# Designing an antibody Fv against ORF060

The site on ORF060, a protein from Bacilli, poses a problem of mixed chemistry. Lysines and acidic side chains lie close together, interspersed with hydrophobic patches, so a charge placed to meet one neighbor can be repelled by the next.

Target sequence: MDTNKLKSKLVYNKIDPSTLLDSLKEKGINISKSSYYKRMRGEVEFSLSEIRSIADILELTPEEIMDIFFN

Starting Fv: VH: EVKLEESGGGLVQPGGSMKLSCAASGFRFGLRFLDWVRQSPEKGLEWVAEIKIKKDNYATNYAESVKGRFTISRDDSRSVVYLQMNNLKPEDTGIYYCTGRAYRYWGQGTTLTVSS VL: DIVLTQSPASLAVSLGQRATISCRASESVIKEGFDMLNWFQQKAGQPPKFLIYAASNLNSGVPARFSGSGSGTDFSLIIHPVEEDDTAVYFCQQDSPDTTTFGGGTKLEIK

This is the structural model for those sequences.
Amino acid sequence: MDTNKLKSKLVYNKIDPSTLLDSLKEKGINISKSSYYKRMRGEVEFSLSEIRSIADILELTPEEIMDIFFN
Amino acid sequence: EVKLEESGGGLVQPGGSMKLSCAASGFRFGLRFLDWVRQSPEKGLEWVAEIKIKKDNYATNYAESVKGRFTISRDDSRSVVYLQMNNLKPEDTGIYYCTGRAYRYWGQGTTLTVSS
Amino acid sequence: DIVLTQSPASLAVSLGQRATISCRASESVIKEGFDMLNWFQQKAGQPPKFLIYAASNLNSGVPARFSGSGSGTDFSLIIHPVEEDDTAVYFCQQDSPDTTTFGGGTKLEIK
């Protein structure tokens, strides 16, 4: 995962982590703030369902999904 | 498909008022800030106003040239953003664009002409 | 407000050559570790089209012949090789949390 590209997408889209986590919760994905930051530090991987939900919330294209999460 | 459609432009006399509307679809309207940007031959592209989301209590920001005269608002249930413009001046003449998803999507614009 | 100064105001470039458009900010546009400087293309009678975000990142679907460079206050949009379809006005934009401003634009013509 390219953490800097994911961060740039959040900053550029003006979506802060709390807004992202709240939107994930609405999709049935419960990630605590600490668990989120473990993923952003690379200590834990996002699951496929988490990646799909993040991509939906951020409205990422297939190209962006591959570029951020799968290389 | 993302769609932004502005309406409400037209001819108005100096000192008059007008309200623009922008109907949005095809993206997560409630998660996105919305902006109005205008364009004229004299000034080019000029940001006008921003409205944030419900989590931010719909906080707004305005260009200095329009503060106190313009009011941006939104209706998340209808996916519409508005621009109320009061005390209009000839300098406000231009094409007004509604833009969303951090300027990735733009409407076709609606023309405001402020002239006697 | 952050003033963006573009140069040149107009540019004529031969087909297949390199076009370079400069944007200078009156103060740093770095926010949270990223250059909040974007590039747009506008063709006659159309709204602006988003090209590049955060100084150097191509928006999806933008041809690889477009590139952006720079950091802090000095930025460039580079088009190489230039094609007929690139005739347009190009704008830089800084996007801060409270305000946003645009450059004055650079008209590119293919000669």

Numbering runs sequentially along each chain, without an antibody numbering scheme. Nothing here is measured: all structures and binding effects are computational predictions. Each step modifies the best design so far, called the parent.

## 1. Heavy-chain A102S

A102, in CDR-H3, only grazes target Y12 and N13. My read on the prediction for A102S is probably no real difference in affinity. Serine rests against Y12 and hydrogen-bonds to its backbone, while heavy-chain R104 gains a salt bridge to target E64. These contacts bring no evident benefit, and the parent stays.

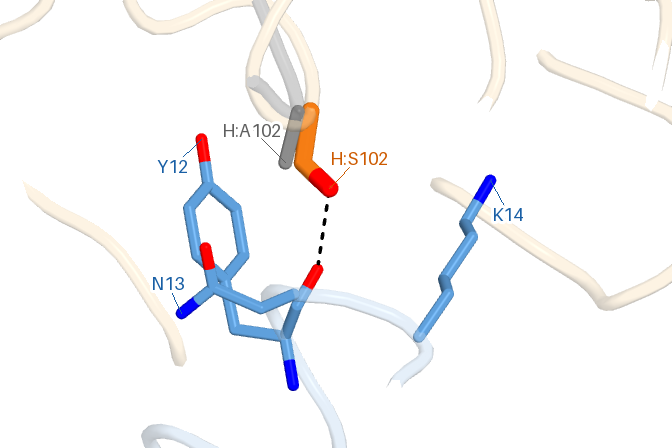
Heavy-chain A102S beside target Y12, N13 and K14, with the old side chain gray, the new one orange and target residues blue. Only one of the repeated predictions is pictured each time, with dashes for its possible hydrogen bonds; some don't hold up in repeat predictions, and the text doesn't count them.

## 2. Heavy-chain R104L

R104, in CDR-H3, holds its positive charge near target K9. The R104L variant is predicted to bind more strongly than the parent. Leucine makes no lasting target contact, and heavy-chain R101 loses its salt bridge to target E59, so the likely benefit is relief from repulsion. R104L is carried forward.

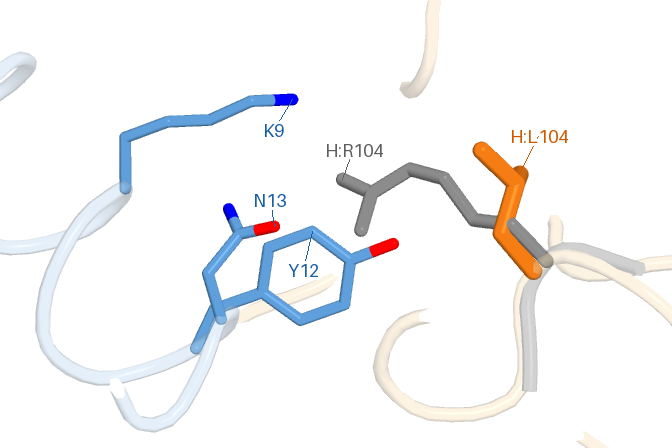
Heavy-chain R104L with target K9, Y12 and N13.

## 3. Light-chain M36W

M36, in CDR-L1, lies against target V11 and Y12. There is reason to expect that M36W makes binding much weaker. Tryptophan touches the same two residues, so the contacts do not explain the loss; its rigid bulk may fit poorly. The change is dropped.

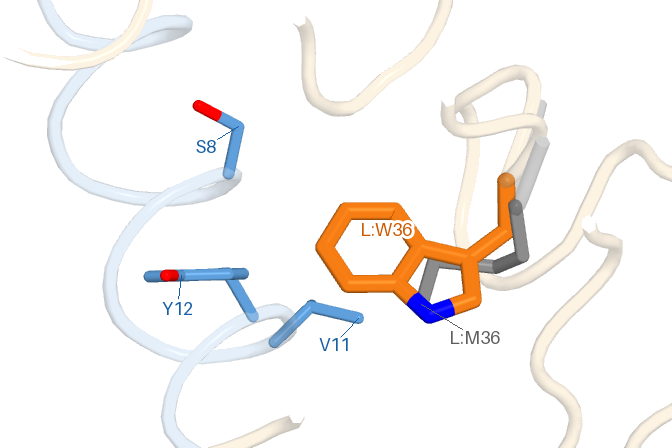
Light-chain M36W with target S8, V11 and Y12.

## 4. Heavy-chain L31M/Y103F

L31, in CDR-H1, brushes target S23 and I57, and Y103, in CDR-H3, brushes target K14. Set against the parent, L31M/Y103F is inferior in predicted binding. Methionine settles on I57, phenylalanine has no persistent contact, and heavy-chain R101 regains its salt bridge to target E59. Nothing here clearly accounts for the decline or assigns it to one change. Neither is kept.

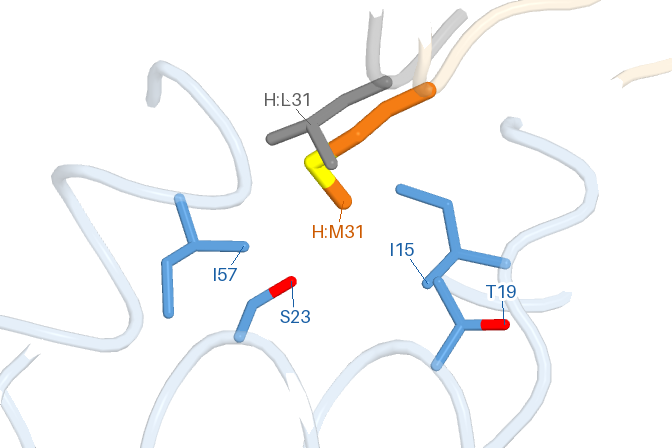
Heavy-chain L31M with target I15, T19, S23 and I57.

## 5. Heavy-chain R28K/light-chain K31Y

R28, in CDR-H1, forms a salt bridge with target D56 and a backbone hydrogen bond with target E59, but sits near positively charged target K27. K31, in CDR-L1, has no stable contact. Applied to the parent, the pair favors binding in the model.

Lysine keeps both of those bonds, lies along target D56, I57 and E59, and avoids the close approach to K27. Tyrosine reaches target V11. Less repulsion or added hydrophobic contact could be responsible, and both changes go forward.

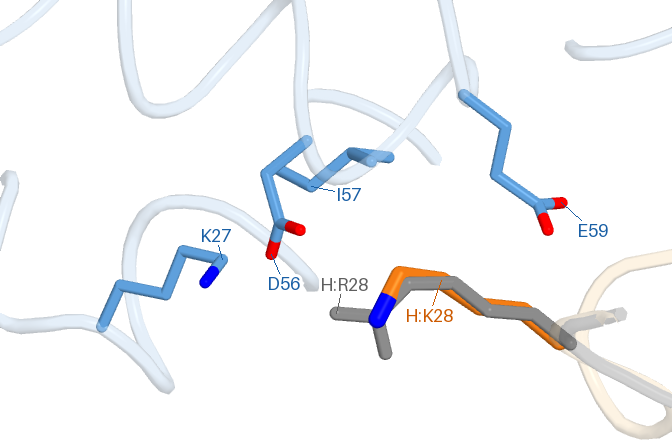
Heavy-chain R28K with target K27, D56, I57 and E59.

## 6. Heavy-chain K55E

K55, in CDR-H2, hydrogen-bonds to target S18 and rests on S18 and T19. The K55E variant is predicted to lose much of its affinity. The model cannot place it reliably, so its contacts are unknown. Reversing the charge near acidic target D16 and D22 is a plausible cause. Lysine stays.

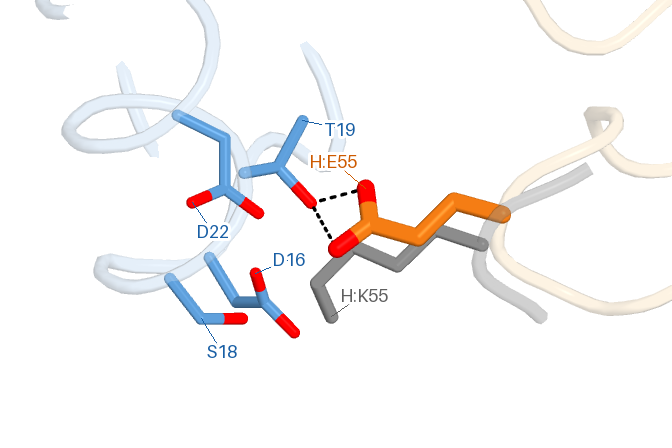
Heavy-chain K55E with target D16, S18, T19 and D22.

## 7. Heavy-chain K55L

K55L replaces the same lysine, on target S18 and T19, with a neutral hydrocarbon. My read on this prediction is probably a large loss in affinity. Again the binding geometry is uncertain. Since leucine also fares badly, repulsion cannot be the whole story: the position seems to need lysine's positive, hydrogen-bonding tip. The parent stands.

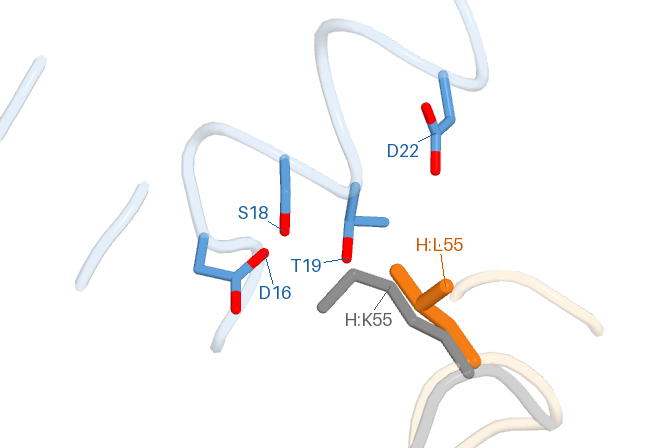
Heavy-chain K55L with target D16, S18, T19 and D22.

## 8. Heavy-chain R101F

R101, in CDR-H3, hydrogen-bonds to the backbone of target L58 and E59 and leans on E59, though it is near target K9. The R101F variant is computed to bind less strongly than the parent. Phenylalanine still touches E59 but cannot donate those hydrogen bonds, which apparently outweigh the repulsion removed. It is set aside.

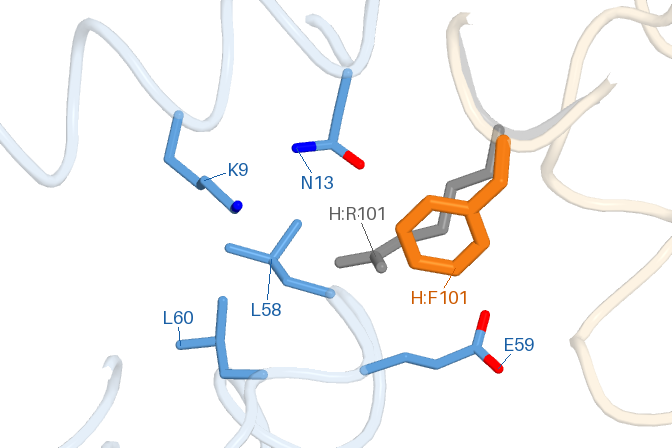
Heavy-chain R101F with target K9, L58 and E59.

## 9. Heavy-chain R32Q

R32, in CDR-H1, makes a salt bridge to target E59 and hydrogen bonds to target N13 and the L58 backbone. R32Q can be expected to make binding weaker. Glutamine merely skims target N13 and I15, probably lacking the reach and charge to sustain that network. Arginine remains.

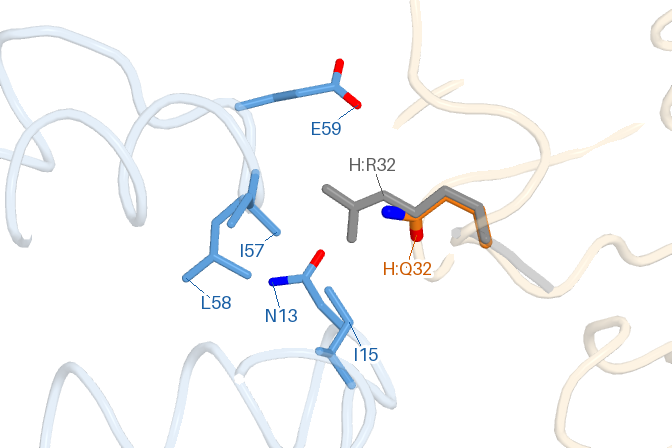
Heavy-chain R32Q with target N13, I15, L58 and E59.

## 10. Heavy-chain R101K/light-chain N57R

R101 bonds to the backbone of target L58 and E59 while lying near target K9; N57, in CDR-L2, makes no consistent contact. Compared with the parent, the double variant shows superior predicted binding.

Unlike phenylalanine, lysine preserves both backbone bonds, and it too escapes the close approach to K9. The new arginine meets target S8. Either could supply the gain, and both are adopted.

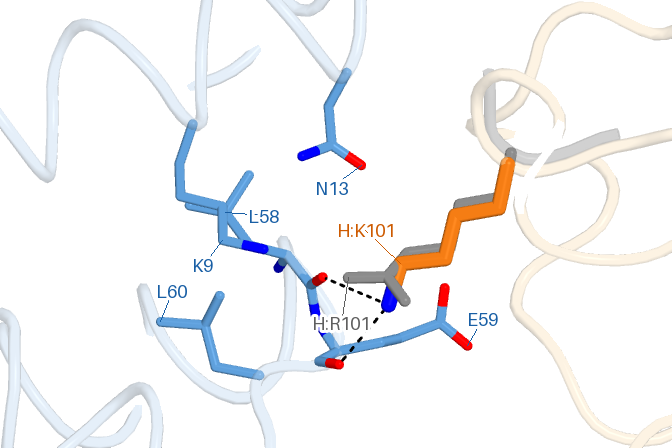
Heavy-chain R101K with target K9, L58 and E59.

## 11. Light-chain M36Q

In this parent, M36 rests on target V11. M36Q is predicted to favor binding. Glutamine only grazes target V11 and Y12, but light-chain R57 gains contact with target K5 and a hydrogen bond to S8. Meanwhile, light-chain Y31 leaves target V11 and F34 leaves target N4. Together with the tryptophan result, this suggests that a lighter touch at position 36 lets neighboring loops seat better. M36Q joins the parent.

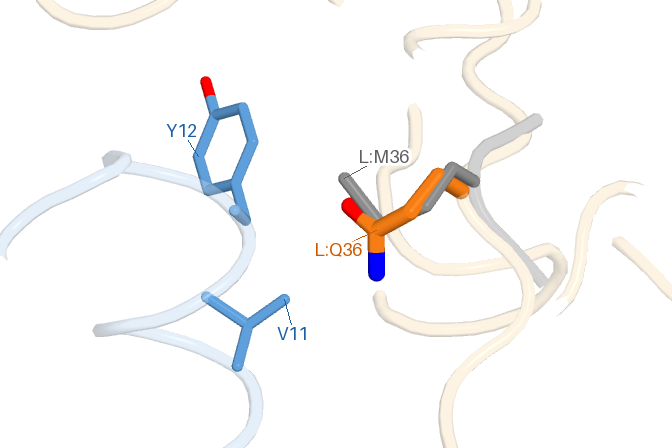
Light-chain M36Q with target V11 and Y12.

## 12. Light-chain F34L/S60T

F34, in CDR-L1, covers target K7, S8 and V11. S60, in CDR-L2, hydrogen-bonds to target T61 and E63 and touches E64. The F34L/S60T variant is expected to lose affinity sharply. Leucine misses K7, threonine loses both hydrogen bonds, and heavy-chain A102 loses its backbone bond to target Y12. Either change could be at fault, and both are discarded.

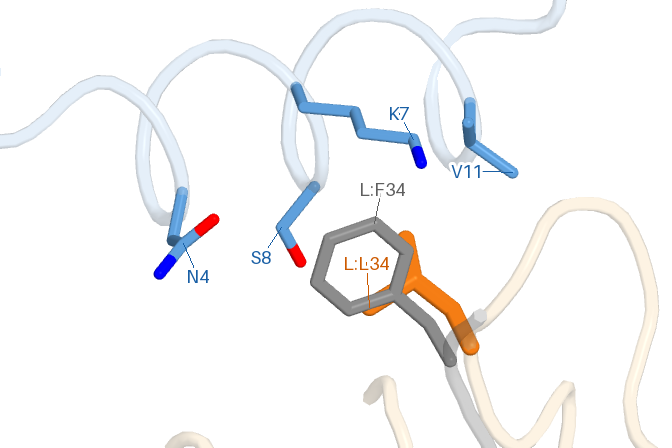
Light-chain F34L with target K7, S8 and V11.

## 13. Heavy-chain F27L

F27, in CDR-H1, has only marginal contact with target E59. I read the prediction for F27L as a probable loss in affinity. Leucine is equally marginal, but heavy-chain R32 exchanges its bonds to target N13 and L58 for one to the I57 backbone, and heavy-chain K28 nears target K27. The ring may support the loop's shape, and it is retained.

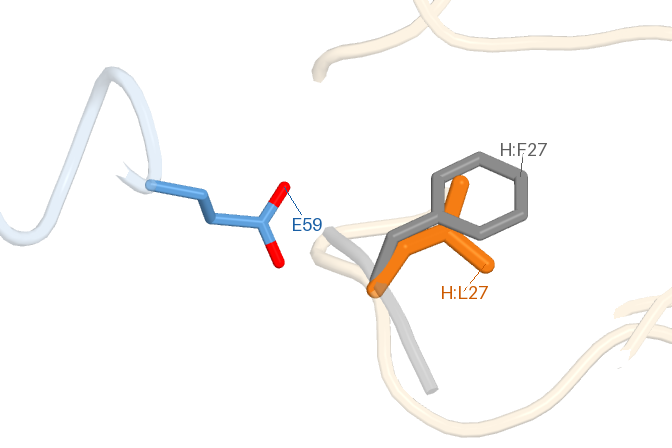
Heavy-chain F27L with target E59.

## 14. Light-chain S60M

S60 hydrogen-bonds to target T61 and E63 and lies against T61 and E64. The S60M variant binds less strongly than the parent in the model. Methionine touches E63 and E64 without those bonds. Since threonine also lost them, serine's small size probably matters along with its hydroxyl. Serine stays.

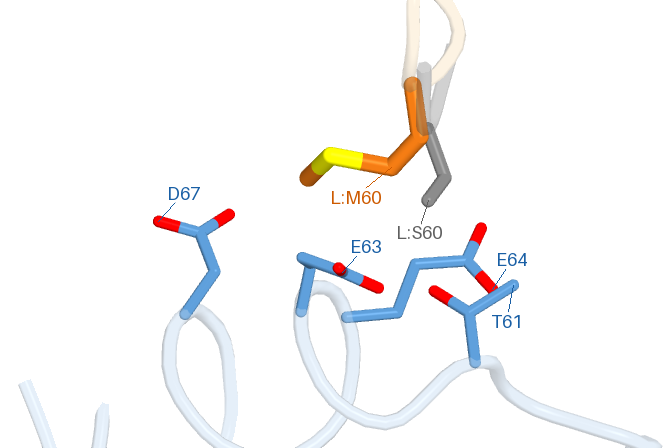
Light-chain S60M with target T61, E63 and E64.

## 15. Heavy-chain R32Y/light-chain F34M

R32 links target N13, L58 and E59, while F34 spans target K7, S8 and V11. There is reason to expect much weaker binding from this pair. Tyrosine contacts target N13 and I15 and bonds to the backbone of I57 and L58, but forfeits the E59 salt bridge. Methionine trades K7 for target Y12. The lost charge would fit the R32Q result, though the two changes cannot be separated. Neither is kept.

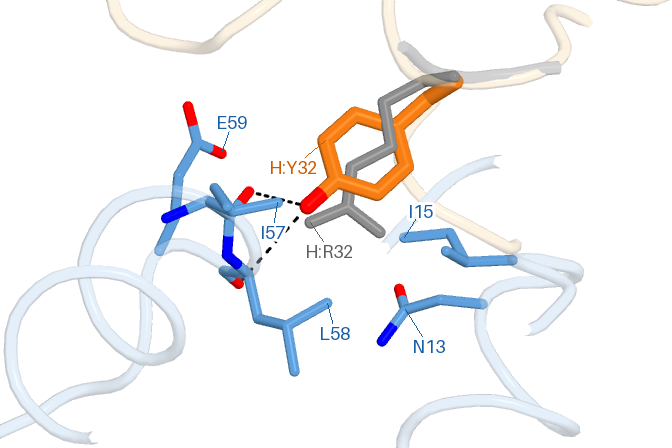
Heavy-chain R32Y with target N13, I15, I57, L58 and E59.

## 16. Heavy-chain A102G/light-chain R57Y

A102 now sits against target Y12 and N13, with a backbone hydrogen bond to Y12. R57 lies on target K5 and S8 and hydrogen-bonds to S8. Set against the parent, the variant is far inferior in computed binding. Glycine nearly loses touch with Y12 and may loosen CDR-H3; tyrosine keeps the packing but not the S8 bond. Both may contribute, and the parent is unchanged.

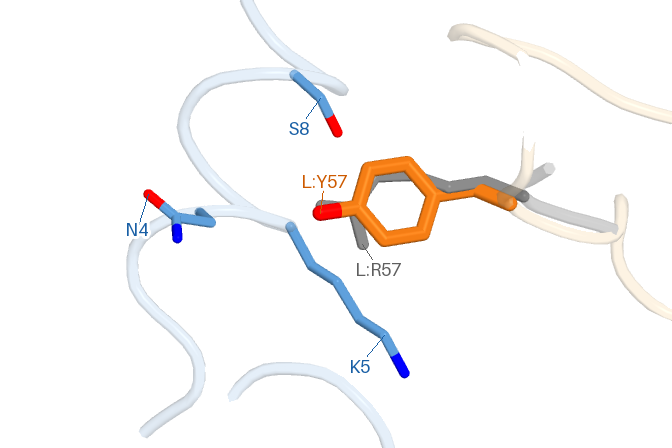
Light-chain R57Y with target N4, K5 and S8.

## 17. Heavy-chain L31E/light-chain F34Y

L31 lightly touches target I15, T19, S23 and I57; F34 covers target K7, S8 and V11. Applied to the parent, the pair is predicted to disfavor binding strongly. Tyrosine retains the ring's contacts, whereas glutamate finds no steady partner and heavy-chain K28 pulls away from target D56 and I57. A charge beside hydrophobic residues may disturb CDR-H1, but the added hydroxyl cannot be ruled out. Both are dropped.

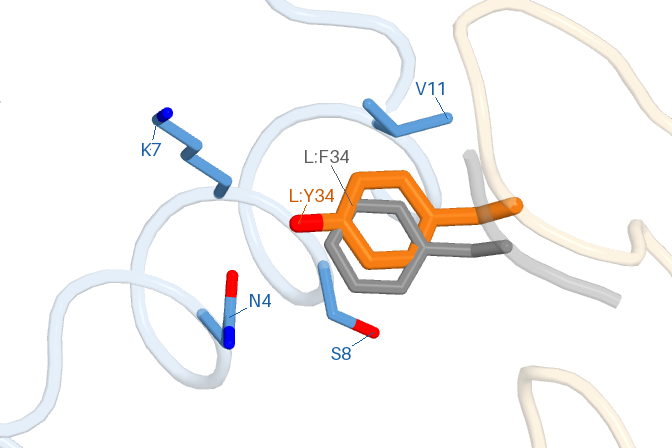
Light-chain F34Y with target K7, S8 and V11.

## 18. Light-chain R57L

R57 extends along target K5 and S8, hydrogen-bonding to the latter. The R57L variant is predicted to lose considerable affinity. Leucine scarcely reaches S8. Tyrosine also lacked the hydrogen bond, so arginine's length and donor tip together probably suit this spot. Arginine stays.

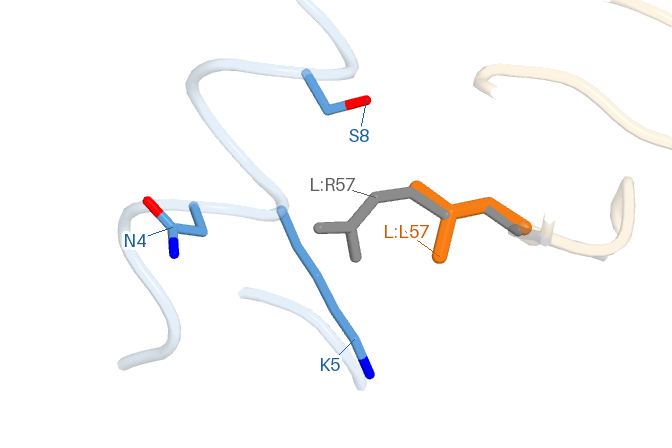
Light-chain R57L with target N4, K5 and S8.

## What the predictions favor

The best design overall comes from step 11 and carries heavy-chain R28K/R101K/R104L and light-chain K31Y/M36Q/N57R. Its modelled interface is confident, and its predicted binding is far better than that of the starting Fv.

Final Fv: VH: EVKLEESGGGLVQPGGSMKLSCAASGFKFGLRFLDWVRQSPEKGLEWVAEIKIKKDNYATNYAESVKGRFTISRDDSRSVVYLQMNNLKPEDTGIYYCTGKAYLYWGQGTTLTVSS VL: DIVLTQSPASLAVSLGQRATISCRASESVIYEGFDQLNWFQQKAGQPPKFLIYAASRLNSGVPARFSGSGSGTDFSLIIHPVEEDDTAVYFCQQDSPDTTTFGGGTKLEIK

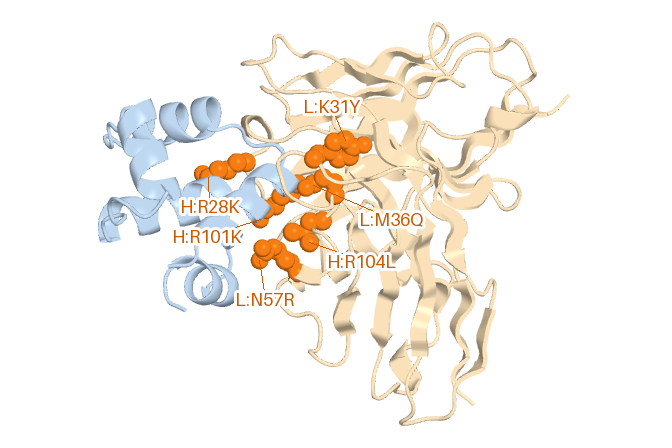
The final complex, with the target pale blue, the binder pale orange and side chains that differ from the start as orange spheres.

On the heavy chain, the predictions favor positive hydrogen-bond donors facing target D56 through E59: K28, R32 and K101, with F27 as likely support. Heavy-chain K55 belongs beside target S18 and T19, where it ends up forming a salt bridge with D22. Target K14 is held by heavy-chain E50 and light-chain D95, with heavy-chain F33 alongside, although none of these three is varied.

On the light chain, the predictions favor long, polar R57 at target K5 and S8, small S60 at target T61 and E63, and glutamine at position 36. Light-chain F34, F50 and Y53 provide aromatic cover from target K7 to Y12. Keeping F34 is prudent, though it is only ever replaced alongside another change.

The things to avoid are positive charge crowding target K9 or K27, bulk at light-chain position 36, and replacing the key hydrogen-bond donors with side chains that merely pack against the target.